# A nanobody against the bacterial FAD assembly factor SdhE

The nanobody covers a largely helical face of SdhE and an adjoining loop, where charged side chains lie beside aromatic and aliphatic ones. All structures and outcomes here are computed: a structure prediction model judges each mutant, and nothing is measured at the bench.

Target sequence: MNIVLTKNEALVLFEFLSRFNESDKKELFEDQAEEKVLWDIEALLERQLSEPFRRNYSKIIKQAREQVRDEIE

Starting nanobody: QVQLQESGGGLVQAGGSLRLSCAASGRSISSRPVGWYRQAPGKERELVATISSRDYKEYADSVRGRFTIARDNAKNTVYLQMNSLNPEDTAVYYCNALLYDRDLDLNDNYWGQGTQVTVSS

Numbering is sequential along each chain and follows no antibody scheme. Every substitution is in the nanobody, and each mutant is compared with the parent, the best design so far.

## 1. V34G and S52R

Val34 in CDR1 only grazes target Phe53, while Ser52 in CDR2 rests against target Glu46. The double substitution is predicted to destabilize the complex, and the parent stays. No reliable pose emerges. Arginine may be too bulky despite the nearby acid, or glycine may loosen CDR1.

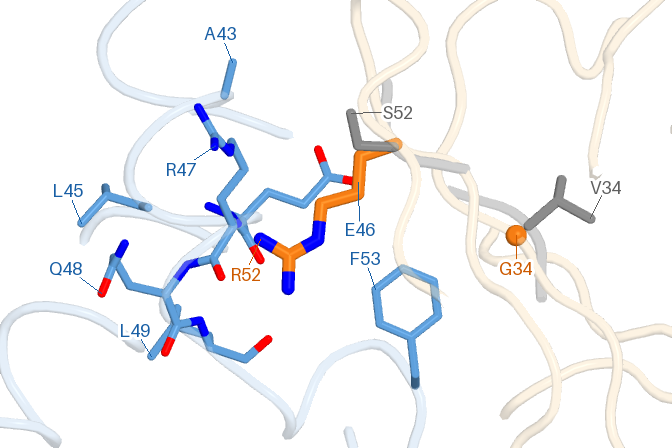
S52R and V34G overlaid on the parent's pose near target Glu46 and Phe53, with old side chains gray, new ones orange and target residues blue. Each close-up shows one of several predicted models, with close polar atoms joined by dashes; the text goes by what most predictions agree on, which may be fewer bonds.

## 2. Y56Q

Tyr56 in CDR2 lies against target Arg47. The calculation disfavors glutamine here, and it is dropped. The mutant cannot be placed with confidence, but this lone substitution suggests that the ring matters, perhaps as a flat surface for the arginine to lean on.

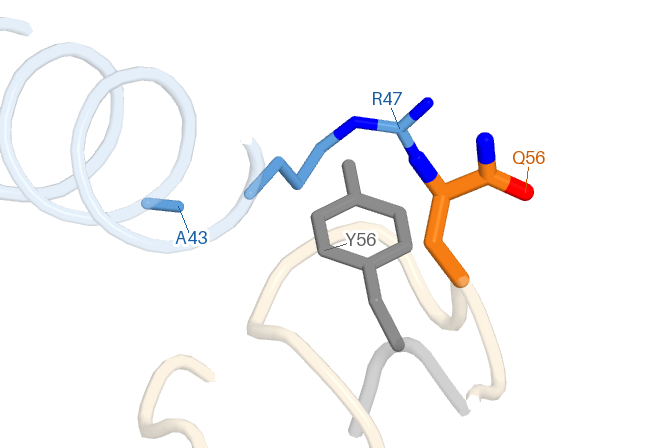
Y56Q beside target Ala43 and Arg47.

## 3. L98N, N107R and N109R

All three positions are in CDR3. Leu98 nestles among target Phe14, Pro52 and Tyr57. Asn107 hydrogen-bonds to target Glu15 and Ser18 and touches Tyr57, while Asn109 bonds to the target's Pro52 backbone.

The set is predicted to destabilize the complex and is discarded. With no dependable pose, the cause is unclear, since hydrophobic packing and compact polar contacts are both disturbed.

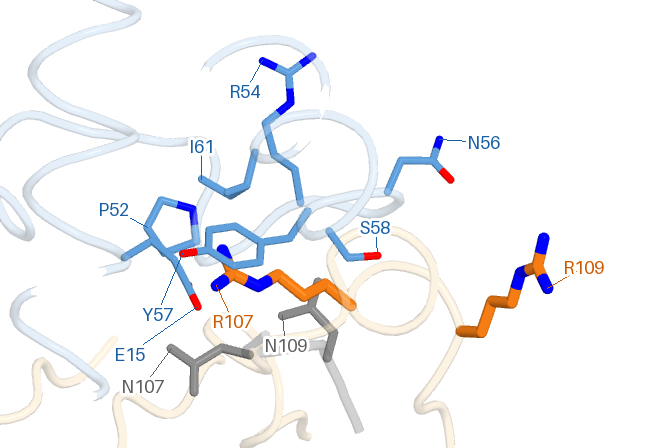
N107R and N109R overlaid on the parent's pose near target Glu15, Pro52 and Tyr57.

## 4. S53T and N107V

Ser53 in CDR2 hydrogen-bonds to target Glu46 through both backbone and side chain, and Asn107 bonds to target Glu15 and Ser18. This mutant is disfavored, so the parent stands. Its pose is uncertain. Valine cannot form the amide's hydrogen bonds, though threonine's extra methyl could also interfere.

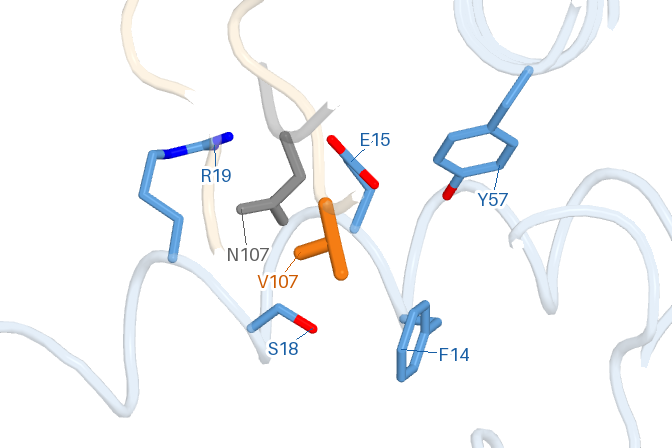
N107V among target Glu15, Ser18 and Tyr57.

## 5. Y56R, L98R and L104T

Tyr56 meets target Arg47, Leu98 contacts target Phe14, Pro52 and Tyr57, and Leu104 in CDR3 brushes target Ser58 and Lys62. The prediction is a less stable complex, and none of the substitutions is kept. No trustworthy pose results, but a charge beside a like charge and another in a hydrophobic patch are both plausible costs.

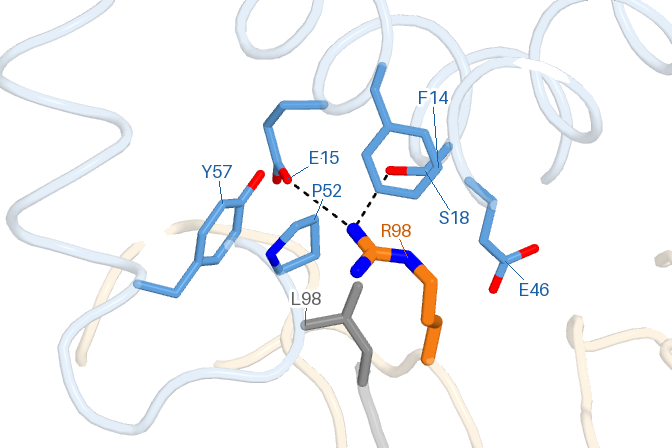
L98R near target Phe14, Pro52 and Tyr57.

## 6. R54Y and L106H

Binder Arg54 in CDR2 touches target Ala43. Leu106 in CDR3 spreads across target Glu15, Ser58, Ile61, Lys62 and Arg65. The calculation favors this pair, and the mutant becomes the parent.

Tyr54 keeps the Ala43 contact, reaches target Trp39 and Glu42, and hydrogen-bonds to that glutamate. His106 holds leucine's contacts except Arg65, which now bonds to the binder's Asp105 backbone. Binder Asn109 trades target Pro52 for Arg55. Tyrosine's wider footprint is a likely benefit, although neither substitution is isolated.

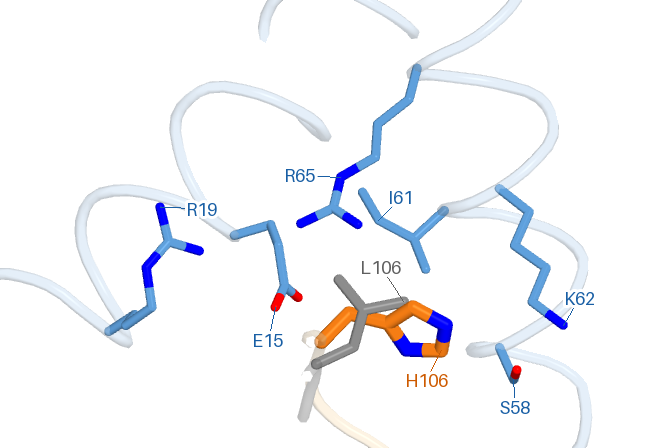
L106H among target Glu15, Ser58, Ile61, Lys62 and Arg65.

## 7. Y54R and N109H

Tyr54 spans target Trp39, Glu42 and Ala43, and Asn109 lies against target Arg55. Replacing both is predicted to destabilize the complex, so both stay. The model finds no convincing pose. The result fits a preference for tyrosine at 54, but His109 may contribute.

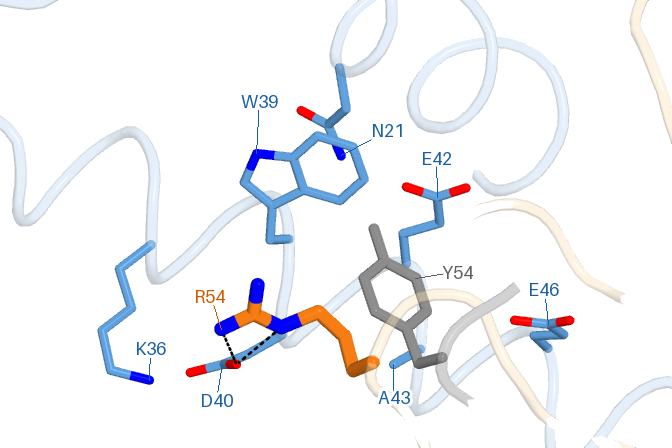
Y54R near target Trp39, Glu42 and Ala43.

## 8. Y54H and L98R

Tyr54 hydrogen-bonds to target Glu42 beside Trp39, while Leu98 sits against target Phe14, Pro52 and Tyr57. The calculation strongly disfavors the mutant, which is set aside. Its placement is unreliable. Histidine may fall short of tyrosine's reach, and arginine probably suits the hydrophobic patch poorly.

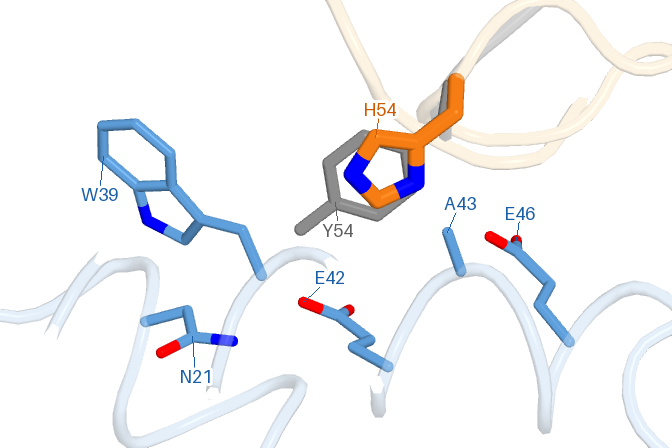
Y54H overlaid on the parent's pose near target Trp39, Glu42 and Ala43.

## 9. S52V and N109I

Ser52 contacts target Glu46, and Asn109 contacts target Arg55. Predicted stability is essentially unchanged, and the parent is retained.

The pose shifts. Val52 skims target Glu46 and Arg47, Ile109 meets target Phe53, and binder Arg32 gains a salt bridge to target Glu42. Meanwhile binder Tyr37 and Thr50 lose their interactions with Phe53, so gains and losses may cancel.

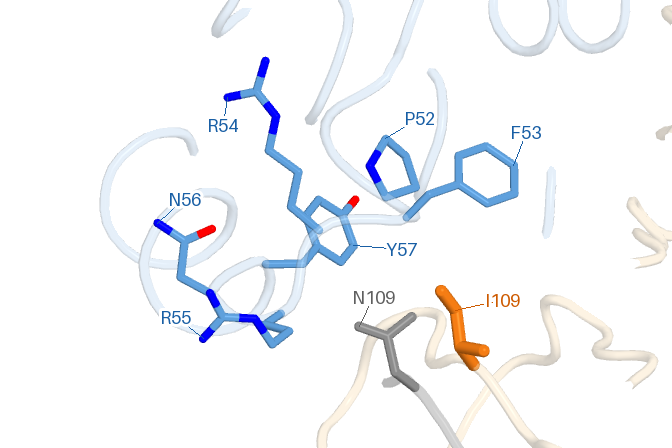
N109I beside the target loop around Phe53 and Arg55.

## 10. S31L and N107R

Ser31 in CDR1 lightly touches target Glu22, and Asn107 hydrogen-bonds to target Glu15 and Ser18. A large destabilization is predicted, and the parent is unchanged. No credible pose is available. A nearby glutamate might seem to invite arginine at 107, but the site may need a short amide; Leu31 could share the blame.

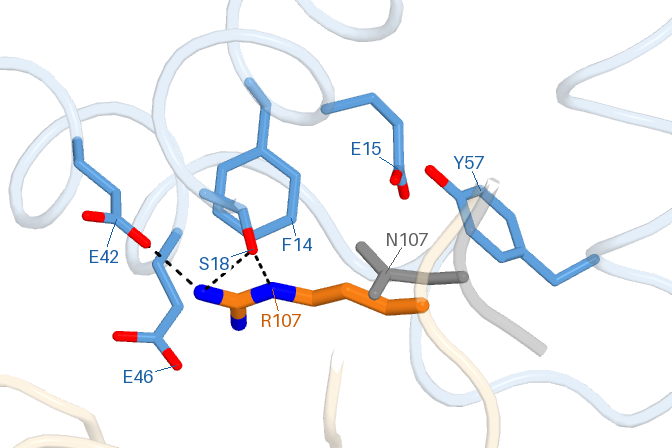
N107R near target Glu15, Ser18 and Tyr57.

## 11. S52G

Ser52 sits against target Glu46. Removing its side chain is predicted to stabilize the complex, and this mutant is the new parent.

Gly52 makes only faint contact with Glu46. Binder Asn109 regains its bond to the target's Pro52 backbone and leaves Arg55, as does binder Trp111, while His106 leaves target Lys62. Glycine may let CDR2 settle more comfortably, but the contacts do not clearly explain the gain.

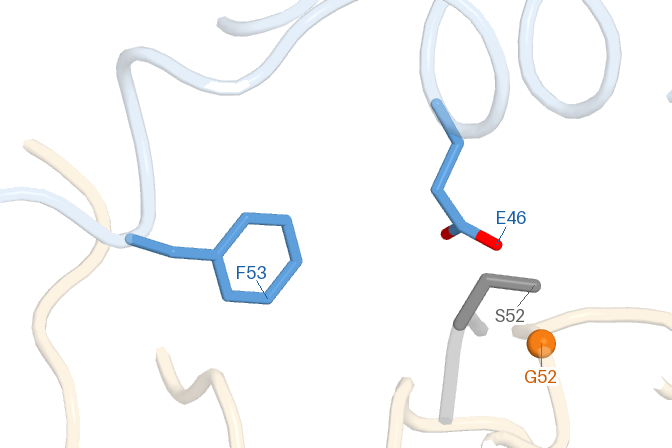
S52G near target Glu46 and Phe53.

## 12. H106M and N109D

In this parent, His106 touches target Tyr57, Ser58 and Ile61 and hydrogen-bonds to Ser58. Asn109 bonds to the target's Pro52 backbone. The pair is favored by the calculation and carried forward.

Met106 lies along target Ser58, Ile61 and Lys62. Asp109 meets target Arg55 and Tyr57 and hydrogen-bonds to the backbone of Asn56 and Tyr57. Binder Asp108 gains bonds to target Ser58, while binder Asp105 loses its bond to Arg65. A carboxylate accepting backbone hydrogen bonds near an arginine is an attractive explanation, though methionine's flexible fit may also help.

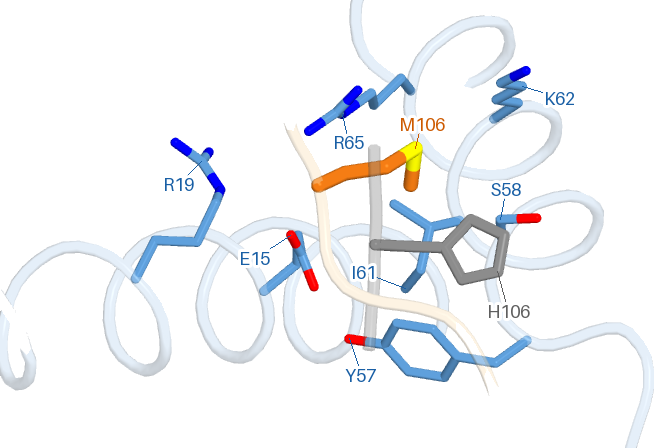
H106M among target Tyr57, Ser58, Ile61 and Lys62.

## 13. V34A and D105G

Val34 grazes target Phe53, and Asp105 in CDR3 grazes target Arg19. Together the substitutions are predicted to stabilize the complex, and both enter the parent. Ala34 and Gly105 make the same marginal contacts, leaving the gain unexplained; it may come from the binder's own conformation.

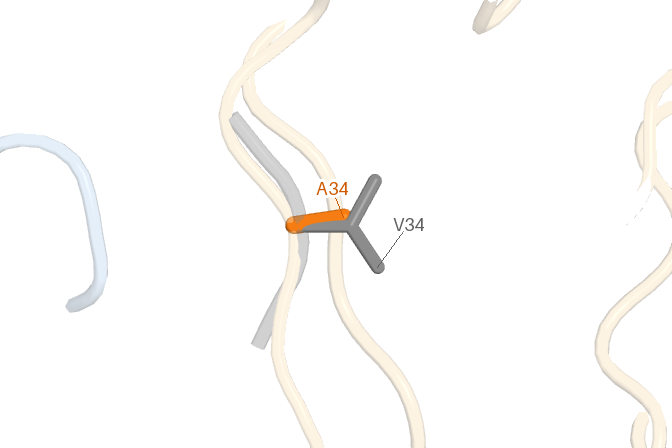
V34A, with no target residue close enough to draw.

## 14. K57I and E58D

Binder Lys57 and Glu58 in CDR2 have no lasting contact with SdhE. The calculation is indifferent to the pair, and the parent stays. The new side chains also remain clear of the target, consistent with the neutral result.

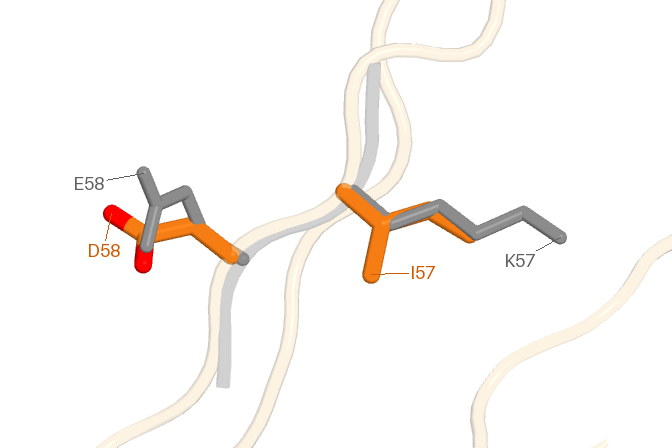
K57I and E58D, with no target residue close enough to draw.

## 15. E58D, N96T and R102P

Binder Glu58 and CDR3's Arg102 make no persistent target contact, while Asn96 in CDR3 hydrogen-bonds to the backbone of target Phe53. The calculation favors the combination, which becomes the parent.

Thr96 gives up that bond and only brushes Phe53, and Asp58 and Pro102 stay off the target. Contacts do not account for the gain. Proline might stiffen CDR3 usefully, but no substitution can be credited alone.

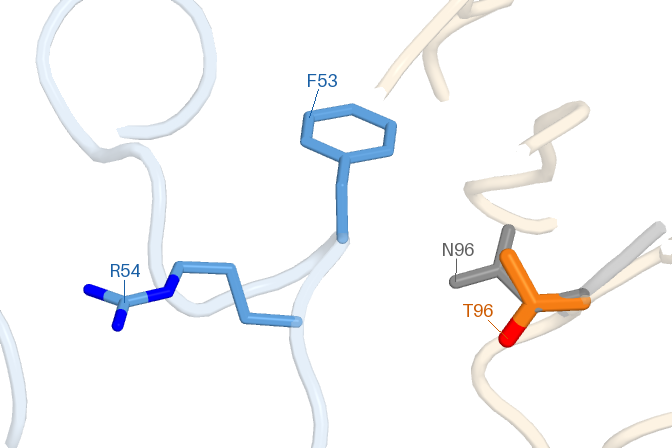
N96T near target Phe53 and Arg54.

## 16. R32G, T96P and L98I

Arg32 in CDR1 hydrogen-bonds to target Ser18 and forms a salt bridge with Glu22. Thr96 brushes target Phe53, and Leu98 contacts target Phe14, Pro52 and Tyr57. The mutant is predicted to destabilize the complex greatly and is not kept.

Gly32 loses the polar interactions, Ile98 no longer reaches Phe14, and Pro96 stays marginal. Binder Pro33 and Tyr37 gain packing against target Glu46 and Phe53, respectively, apparently too little to compensate.

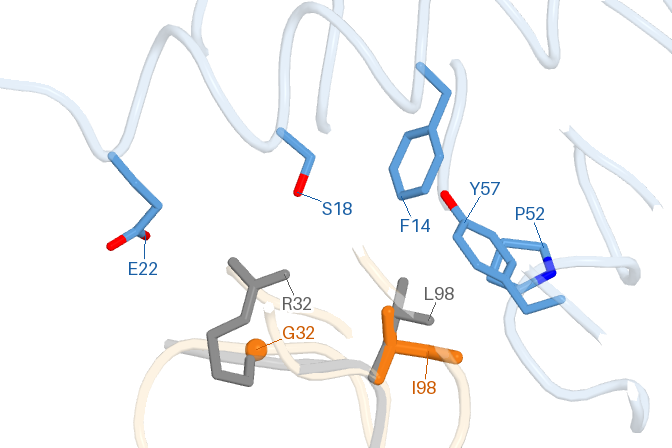
L98I and R32G near target Phe14, Ser18, Glu22, Pro52 and Tyr57.

## 17. A34Y and N107Y

Ala34 is at the fringe of target Phe53, and Asn107 hydrogen-bonds to target Glu15 and Ser18. The two tyrosines are disfavored, leaving the parent in place.

Tyr34 adds no firm contact. Tyr107 keeps the backbone bond to Glu15 and touches target Ser18, Arg19 and Tyr57, but the side-chain hydrogen bonds vanish, as does binder Arg32's bond to Ser18. Broader packing seems a poor exchange for that network.

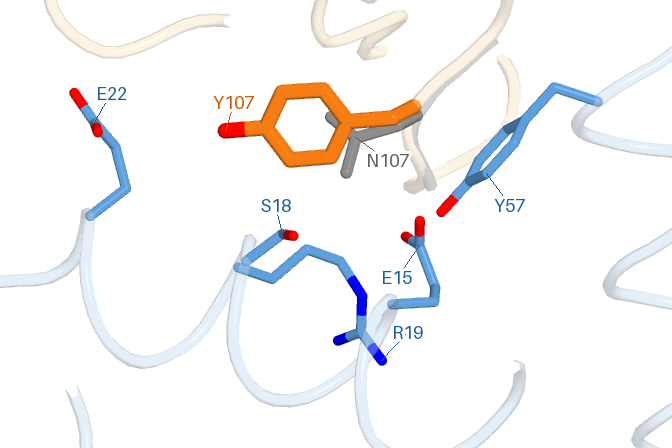
N107Y among target Glu15, Ser18, Arg19 and Tyr57.

## 18. Y56W and L98I

Tyr56 rests against target Arg47, and Leu98 against target Phe14, Pro52 and Tyr57. The calculation strongly disfavors this mutant, and the parent is retained.

Trp56 keeps Arg47, reaches target Phe53 and hydrogen-bonds to target Glu46, yet Ile98 again loses Phe14. Both isoleucine mutants fare badly, which points toward leucine's shape, although tryptophan's bulk could also cost something.

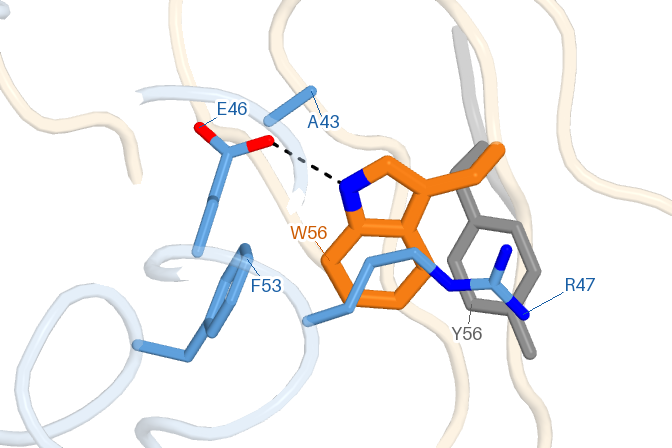
Y56W among target Glu46, Arg47 and Phe53.

## The best design

Mutant 15 is the best overall, with a confidently predicted interface and a large computed advantage over the start. It carries V34A, S52G, R54Y, E58D, N96T, R102P, D105G, L106M and N109D.

Final nanobody: QVQLQESGGGLVQAGGSLRLSCAASGRSISSRPAGWYRQAPGKERELVATIGSYDYKDYADSVRGRFTIARDNAKNTVYLQMNSLNPEDTAVYYCTALLYDPDLGMNDDYWGQGTQVTVSS

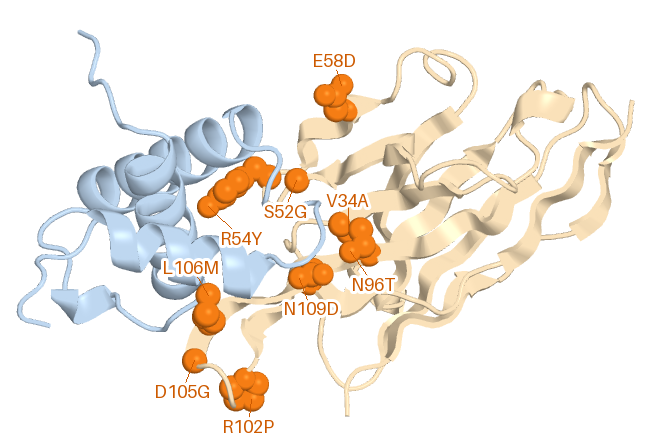
The final complex, with SdhE pale blue, the nanobody pale orange and side chains that differ from the start as orange spheres.

## What SdhE wants from a binder

In CDR3, the predictions favor leucine at 98 against target Phe14, Pro52 and Tyr57, and asparagine at 107 bonding to target Glu15 and Ser18. The best design pairs methionine at 106, along target Ile61, with aspartate at 109, at the target's Asn56–Tyr57 backbone.

In CDR2, they favor glycine at 52, serine at 53 for target Glu46, tyrosine at 54 for target Trp39 and Glu42, and tyrosine at 56 for target Arg47. CDR1's Arg32 appears worth keeping for target Ser18 and Glu22.

The calculations argue against polar or branched-at-the-base replacements for Leu98, giving up the amide at 107, and adding arginine simply because an acid is near. Only S52G and Y56Q are tested alone, so the other preferences are inferences from combined substitutions and modelled contacts.